# Shaping a minibinder against an SseB N-terminal domain

The starting design is an 88-residue minibinder that lays one of its strands alongside a strand of its target, an SseB protein N-terminal domain-containing protein from Mycobacteriaceae.

Target sequence, possibly a single domain of the protein: MKVFYSTPFGDTKDGRQKVFLLERDGVRYVPVFRSLDSMKAFYERMNRAAYMVLEGDVKTVMDTNRSIELMRSTGIVIDPCGDDPVEIPPTA

Starting design: PSPRKLGIIINLASRLLREVMGDSRARIDVSPAADPNELNFIATNRRGRIKYFIVKISRNKDGDLLAPVYEVLKSGSLKQIGLTFVPN

A model of the two together, with the target as the first chain:
């Protein structure tokens, strides 16, 4: 499955640095999106400034998370504000 | 695009290029292309390896700036490695 995503570290429009991860029950998730439109809508709600758009499949994003020490315990959530969100835990 | 938004695109693209070069201190040289909506990037890492990139800037119907970042391959083909997005 092909998804769009950004880097987890970024800036809000008011200039503050923020980690754009979601958290549920102590587990953090990288948001990924099935479309650029859903990604744009999500980051607008989160007040994110400009950002890099990357493309990949879910496996590639998971492999990337595992290669980064700070991200190894981080899962993925597909379209977190959409009609059919899908969570993928970090050990799936 | 405004000088401020152009600077944002350059900064975002430069951070991506440093990751691609594997060197957070890679030298990034930016120059305008013949097309006024294109920028040429040259990245040089600490070991002297050089790669060439092109950033193409456009607006969508909402006025957002979309600027895909392309690596120029040895064949001359362009490989998109990312897209900078600047909301209106």
């Amino acid at each position: 499955m092909k998804v769009f995503y950004s880097t987890p570290f970024g800036d809000t429009k008011d200039g503050r640095q923020k980690v754009f991860l979601l958290e549920r029950d102590g587990v953090r998730y990288v948001p990924v999106f099935r479309s650029l439109d859903s990604m744009k809508a999500f980051y607008e709600r989160m007040n994110r400034a400009a950002y890099m758009v990357l493309e990949g499949d879910v496996k590639t994003v998971m492999d990337t998370n595992r290669s980064i020490e700070l991200m190894r315990s981080t899962g993925i959530v597909i379209d977190p504000c959409g009609d059919d969100p899908v969570e993928i835990p970090p050990t799936a | 695009p405004s000088p401020r938004k152009l600077g944002i695109i350059i900064n975002l693209a430069s951070r991506l290029l440093r990751e691609v070069m594997g060197d957070s201190r890679a030298r990034i040289d930016v120059s305008p292309a013949a097309d006024p909506n294109e920028l040429n990037f040259i990245a040089t890492n600490r070991r002297g390896r050089i790669k060439y990139f092109i950033v193409k800037i456009s607006r969508n119907k909402d006025g957002d700036l979309l600027a895909p970042v392309y690596e120029v391959l040895k064949s001359g083909s362009l490989k998109q490695i990312g897209l900078t997005f600047v909301p209106n």

Binder Leu83 and Phe85 make backbone hydrogen bonds with target Val53 and Tyr51, pairing the strands. Binder Thr84, Val86 and Pro87 pack along target Met52, Ala50 and Ala49. From the binder's helix, Leu12 rests on target Ala50 and Tyr51, and Leu16 on Met52. Binder Asp62 and Asp64 form salt bridges with target Lys40.

All structures and outcomes here are computed predictions, untested by experiment. Every substitution is in the binder, and each variant is compared with the current lead, initially the starting design.

(1) The Asn60→Asp + Phe85→Tyr variant is built from the starting design and is predicted to be the weaker binder. Originally, Asn60 grazes target Lys40, while Phe85 packs against Lys40 and Tyr51. The variant cannot be placed reliably on the target, so its contacts are unknown. Burying tyrosine's hydroxyl could be costly, but neither substitution is isolated.

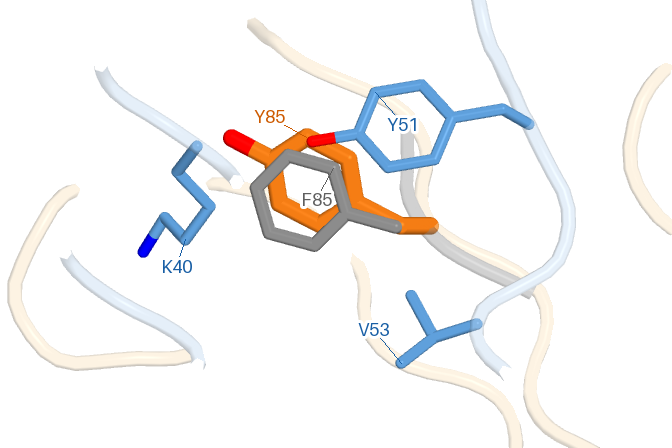
Phe85→Tyr with target Lys40, Tyr51 and Val53, showing the old side chain in gray, the new one in orange and target residues in blue. The close-ups each come from a single predicted structure, whose polar contacts are dashed; the discussion ignores those that don't recur across predictions.

(2) Next is Leu16→Phe, and the predicted verdict is a gain. Leucine packs against target Met52, whereas phenylalanine reaches Leu54 as well, probably covering this hydrophobic patch more fully. Elsewhere, binder Leu12 picks up target Met52, binder Phe85 picks up target Val53, and binder Arg15 forms a salt bridge with target Asp11. Although binder Pro87 leaves target Ala50, this variant becomes the current lead.

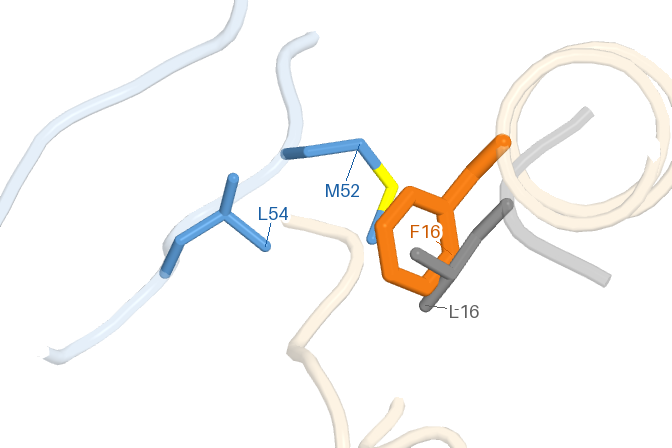
Leu16→Phe beside target Met52 and Leu54.

(3) With Arg15→Tyr + Phe16→Trp, predicted affinity falls below that of the current lead. Position 15 trades its salt bridge with target Asp11 for packing against Thr7. Tryptophan still covers target Met52 and Leu54, but binder Leu12 and Phe85 lose their newly gained contacts. The larger ring may nudge the helix out of place, though either substitution could be responsible.

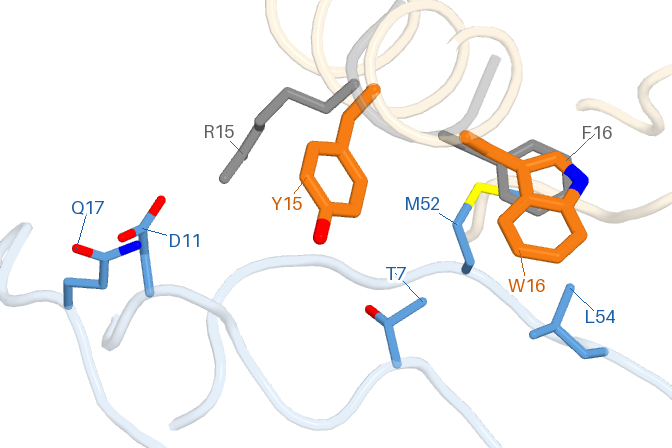
Arg15→Tyr + Phe16→Trp with target Thr7, Asp11, Gln17, Met52 and Leu54.

(4) Built from the current lead, the Ile81→Gly variant is expected to bind more weakly. Isoleucine only brushes target Leu54, and glycine has no lasting contact. The wider effects say more: binder Leu12 and Thr84 come off target Met52, and binder Phe85 comes off target Val53. Isoleucine favors strands, so flexible glycine plausibly loosens the strand that pairs with the target.

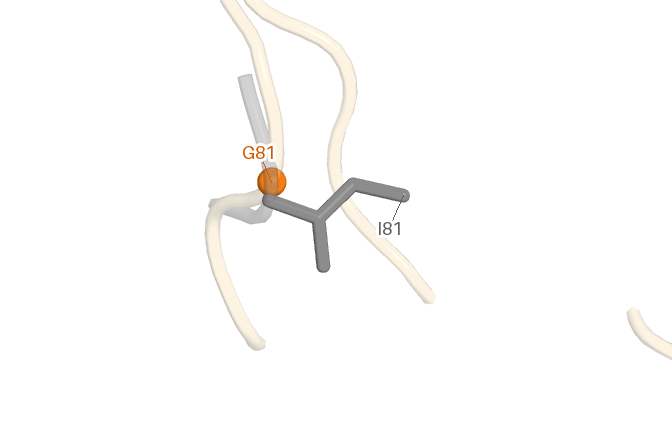
Ile81→Gly, with no target residue near enough to draw.

(5) For Asp62→Asn + Val86→Glu, the computed verdict is a loss. Neutral Asn62 gives up the salt bridge and only skims target Lys40. Glu86 packs against target Ala50 as valine does, but brings a charge to a nonpolar contact and is less suited to a strand. Both substitutions could contribute.

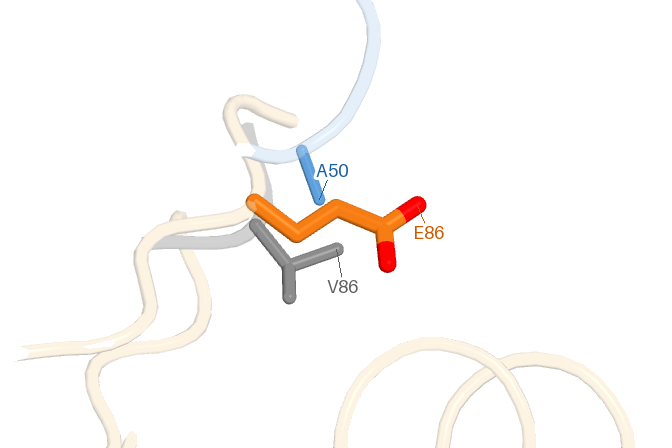
Val86→Glu next to target Ala50.

(6) With Phe16→Tyr + Asp62→Glu, modelled affinity stays about level with the current lead. Tyrosine keeps the ring's contacts with target Met52 and Leu54. Glu62 loses the salt bridge to target Lys40, which suggests that this bridge is dispensable here and may not explain the previous variant's loss. Neither substitution is carried forward.

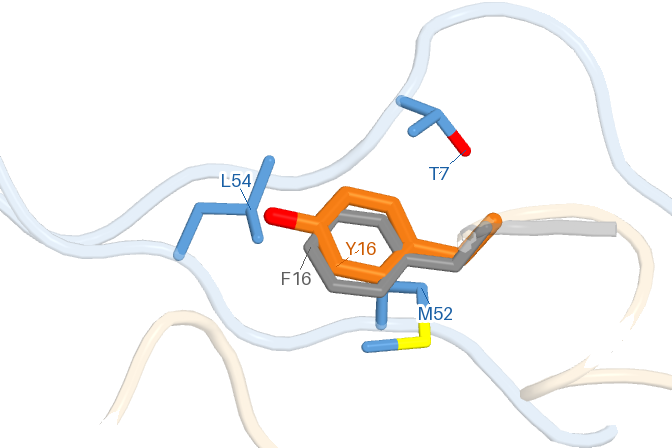
Phe16→Tyr with target Thr7, Met52 and Leu54.

(7) The Arg15→Pro variant is predicted to be a weaker binder than the current lead. Arginine's salt bridge with target Asp11 disappears, and proline offers no stable contact in exchange. Proline also lacks the backbone amide hydrogen that a helix relies on. A distorted helix would fit with binder Leu12 slipping off target Met52.

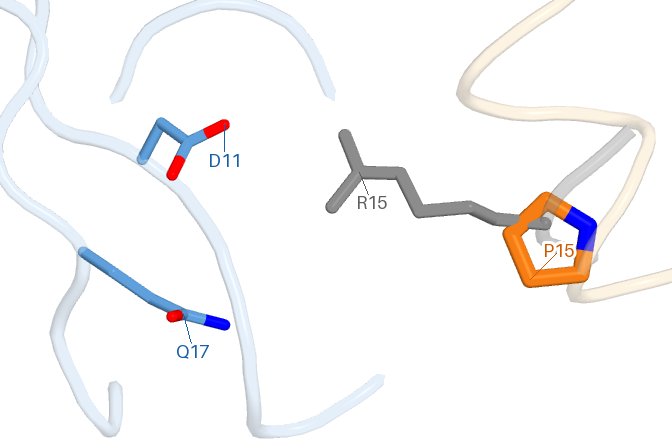
Arg15→Pro near target Asp11 and Gln17.

(8) Leu83→Met + Thr84→Val comes out as a predicted gain. Met83 keeps leucine's backbone hydrogen bond and packing with target Val53, and Val84 sits on target Met52 as threonine does. Binder Phe85 loses its contact with target Val53, so the contacts alone do not explain the improvement. Valine replaces a hydroxyl with a methyl, which may suit Met52, and flexible methionine may settle more comfortably. Both substitutions enter the current lead.

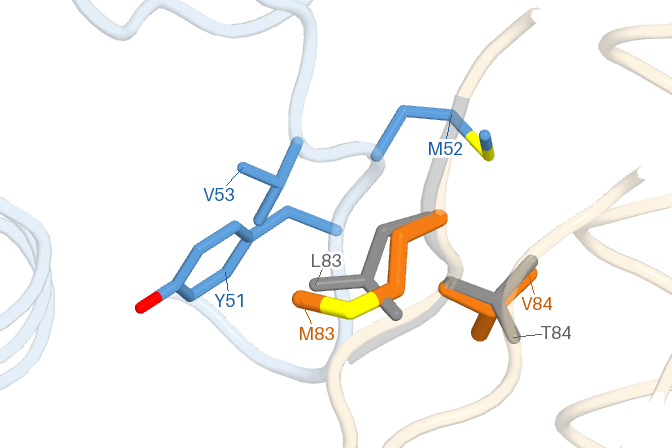
Leu83→Met + Thr84→Val alongside target Tyr51, Met52 and Val53.

(9) With Pro32→Tyr + Pro87→Arg, predicted affinity drops sharply. Position 32 has no persistent target contact in either form. Pro87 rests on target Ala49, and arginine adds packing against Glu44 and hydrogen bonds to the backbones of Arg48 and Ala49. However, binder Leu12 loses target Met52, and binder Asp62 loses its bridge to target Lys40. Removing the prolines may also sacrifice useful rigidity.

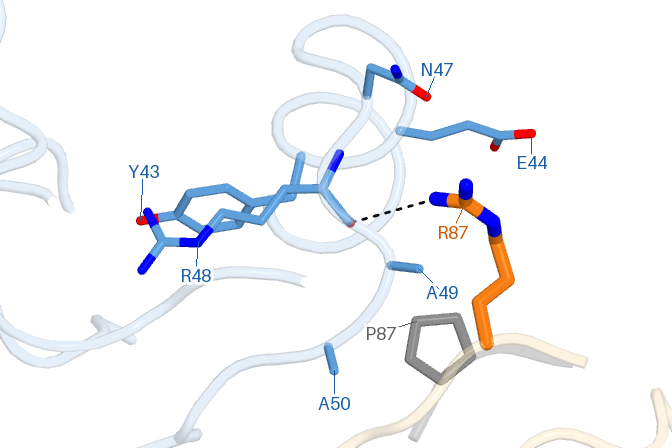
Pro87→Arg among target Tyr43, Glu44, Asn47, Arg48, Ala49 and Ala50.

(10) The Ala13→Leu + Arg15→Pro variant, made from the current lead, is modelled as the weaker binder. Leu13 reaches target Met52, which alanine does not, while Pro15 again forfeits the salt bridge with target Asp11. Since proline alone is unfavorable in variant 7, it is the likelier cause, and any benefit from leucine remains unresolved.

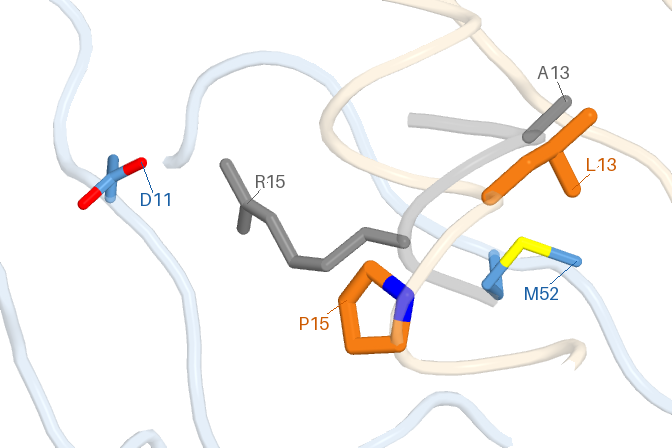
Ala13→Leu + Arg15→Pro with target Asp11 and Met52.

(11) For Leu12→Phe + Met83→Glu, the predicted verdict is a large loss. Phe12 holds target Ala50 and Tyr51 but misses Met52. Glu83 keeps the backbone hydrogen bond with target Val53 but no longer packs against it, as might be expected of a charge beside a hydrophobic residue. All the salt bridges to target Asp11 and Lys40 also vanish, suggesting that the pair disturbs how the whole binder sits.

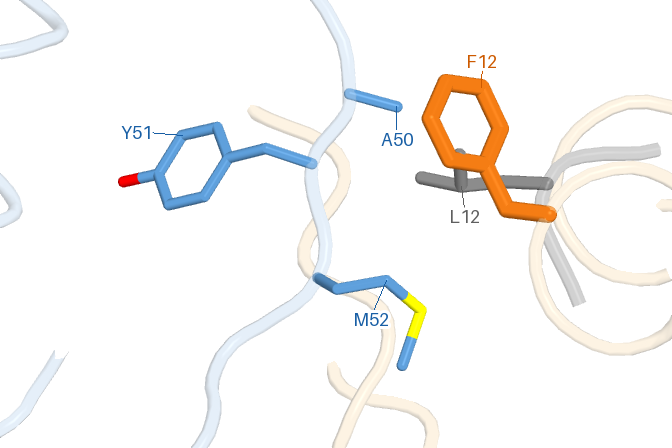
Leu12→Phe beside target Ala50, Tyr51 and Met52.

(12) With Asn60→Asp + Phe85→Leu, computed affinity improves over the current lead. Asn60 has no consistent contact in that design, whereas Asp60 forms a salt bridge with target Lys40. Leu85 retains the packing against target Lys40 and Tyr51 and the backbone hydrogen bond, and adds Val53. Binder Lys61 now bridges to target Asp37, although it also nears the like-charged target Lys40, as binder Asp62 nears Asp37. Binder Arg15 loses its bridge, which therefore seems nonessential. Both substitutions are carried forward. Variant 1 also has Asp60, hinting that leucine suits position 85 better than tyrosine, though the backgrounds differ.

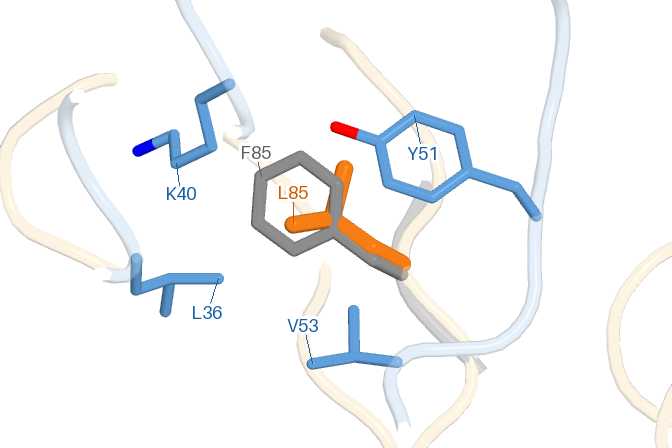
Phe85→Leu with target Leu36, Lys40, Tyr51 and Val53.

(13) Built from this new lead, the Phe16→Tyr + Leu85→Phe variant is predicted to bind far more weakly. Tyr16 still covers target Met52 and Leu54. Phe85 keeps target Lys40 and Tyr51 but loses Val53, and binder Lys61 no longer bridges to target Asp37. Because Tyr16 is tolerated in variant 6, the bulkier residue at position 85 is the stronger suspect.

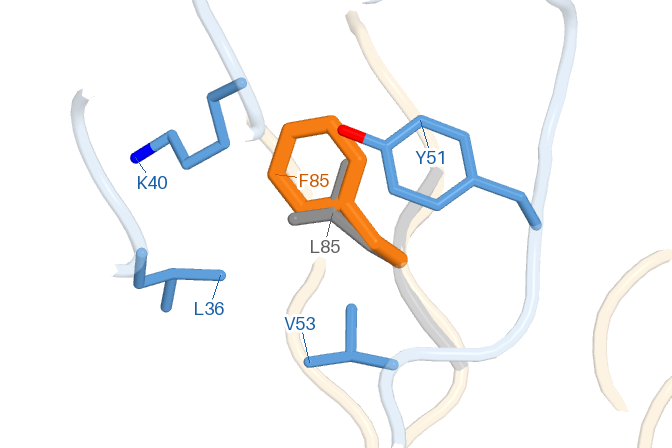
Leu85→Phe with target Leu36, Lys40, Tyr51 and Val53.

(14) Phe41→Leu + Pro87→Phe registers as a predicted loss. Neither residue at position 41 engages the target steadily. Pro87 touches target Lys13 and Ala49, while phenylalanine spreads over Lys13, Lys40, Tyr43, Glu44, Arg48 and Tyr51 and makes a backbone hydrogen bond with Ala49. Meanwhile, binder Leu85 loses target Val53. The ring may pull the strand from its preferred seat, or Leu41 may weaken the binder's own fold.

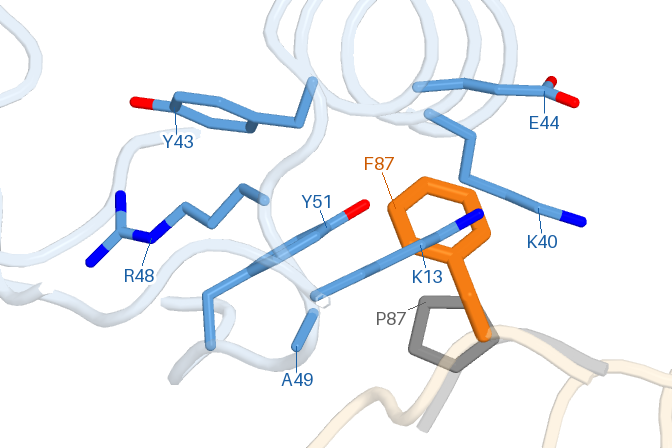
Pro87→Phe among target Lys13, Lys40, Tyr43, Glu44, Arg48, Ala49 and Tyr51.

(15) With Gly82→Ile + Leu85→Glu, expected affinity falls far below that of the current lead. In the lead, Gly82 lightly touches target Met52, Val53 and Leu54, and Leu85 nestles against Lys40, Tyr51 and Val53. No trustworthy arrangement emerges for the variant, so explanations are tentative. Glutamate could bury a charge in a largely nonpolar site, and isoleucine could crowd the paired strands.

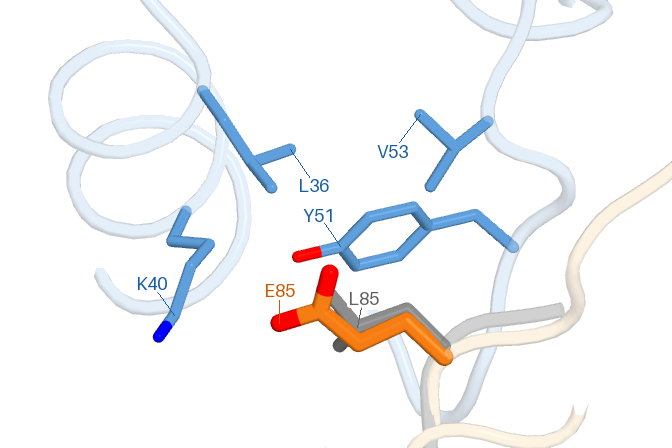
Leu85→Glu with target Leu36, Lys40, Tyr51 and Val53.

(16) The Asp60→Glu + Val86→Trp variant is modelled as a much weaker binder than the current lead. Glu60 keeps the charge but loses the salt bridge with target Lys40, suggesting that side-chain length matters, and binder Lys61 loses its bridge to target Asp37. Despite its bulk, Trp86 packs only against target Ala50, just as valine does. Binder Pro87 gains a contact with target Tyr51. The effects of the two substitutions cannot be separated.

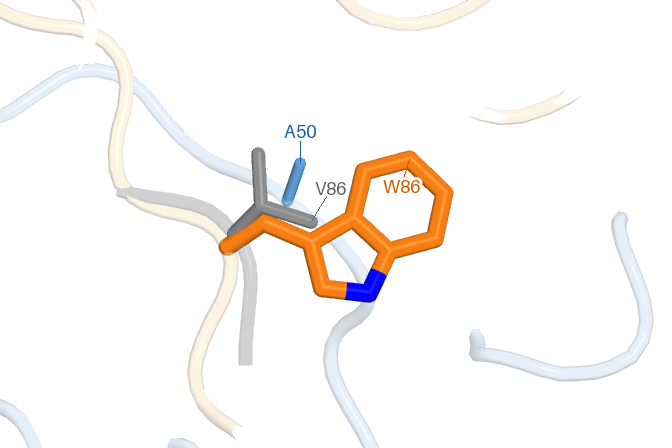
Val86→Trp next to target Ala50.

The best design overall is variant 12, which carries Leu16→Phe + Asn60→Asp + Leu83→Met + Thr84→Val + Phe85→Leu. It is predicted to bind far better than the starting design, and its interface is modelled with confidence.

Final sequence: PSPRKLGIIINLASRFLREVMGDSRARIDVSPAADPNELNFIATNRRGRIKYFIVKISRDKDGDLLAPVYEVLKSGSLKQIGMVLVPN

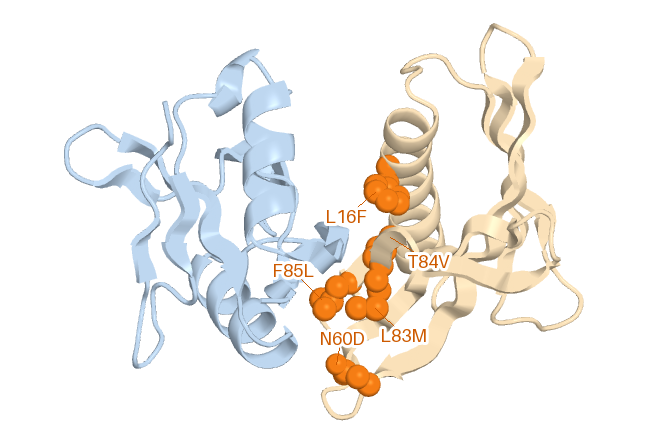
The whole final complex, with the target in pale blue, the binder in pale orange and side chains that differ from the start as orange spheres.

For this target, the predictions favor a binder strand that pairs with target Val53 and Tyr51 through positions 83 and 85 and carries moderately sized nonpolar side chains: Met83, Val84, Leu85 and Val86. On the binder's helix, they favor Leu12 over target Ala50 to Met52 and a phenylalanine-sized ring at position 16 spanning target Met52 and Leu54. Around target Lys40, they favor the binder's short acidic Asp60, Asp62 and Asp64, with binder Lys61 meeting target Asp37.

The predictions disfavor proline at binder position 15 and glycine at 81. With less certainty, because the substitutions come in pairs, they also argue against glutamate at 83, 85 or 86, aromatic rings at 12 or 85, tryptophan at 16 or 86, and replacing Pro87, even with a residue that touches more of the target.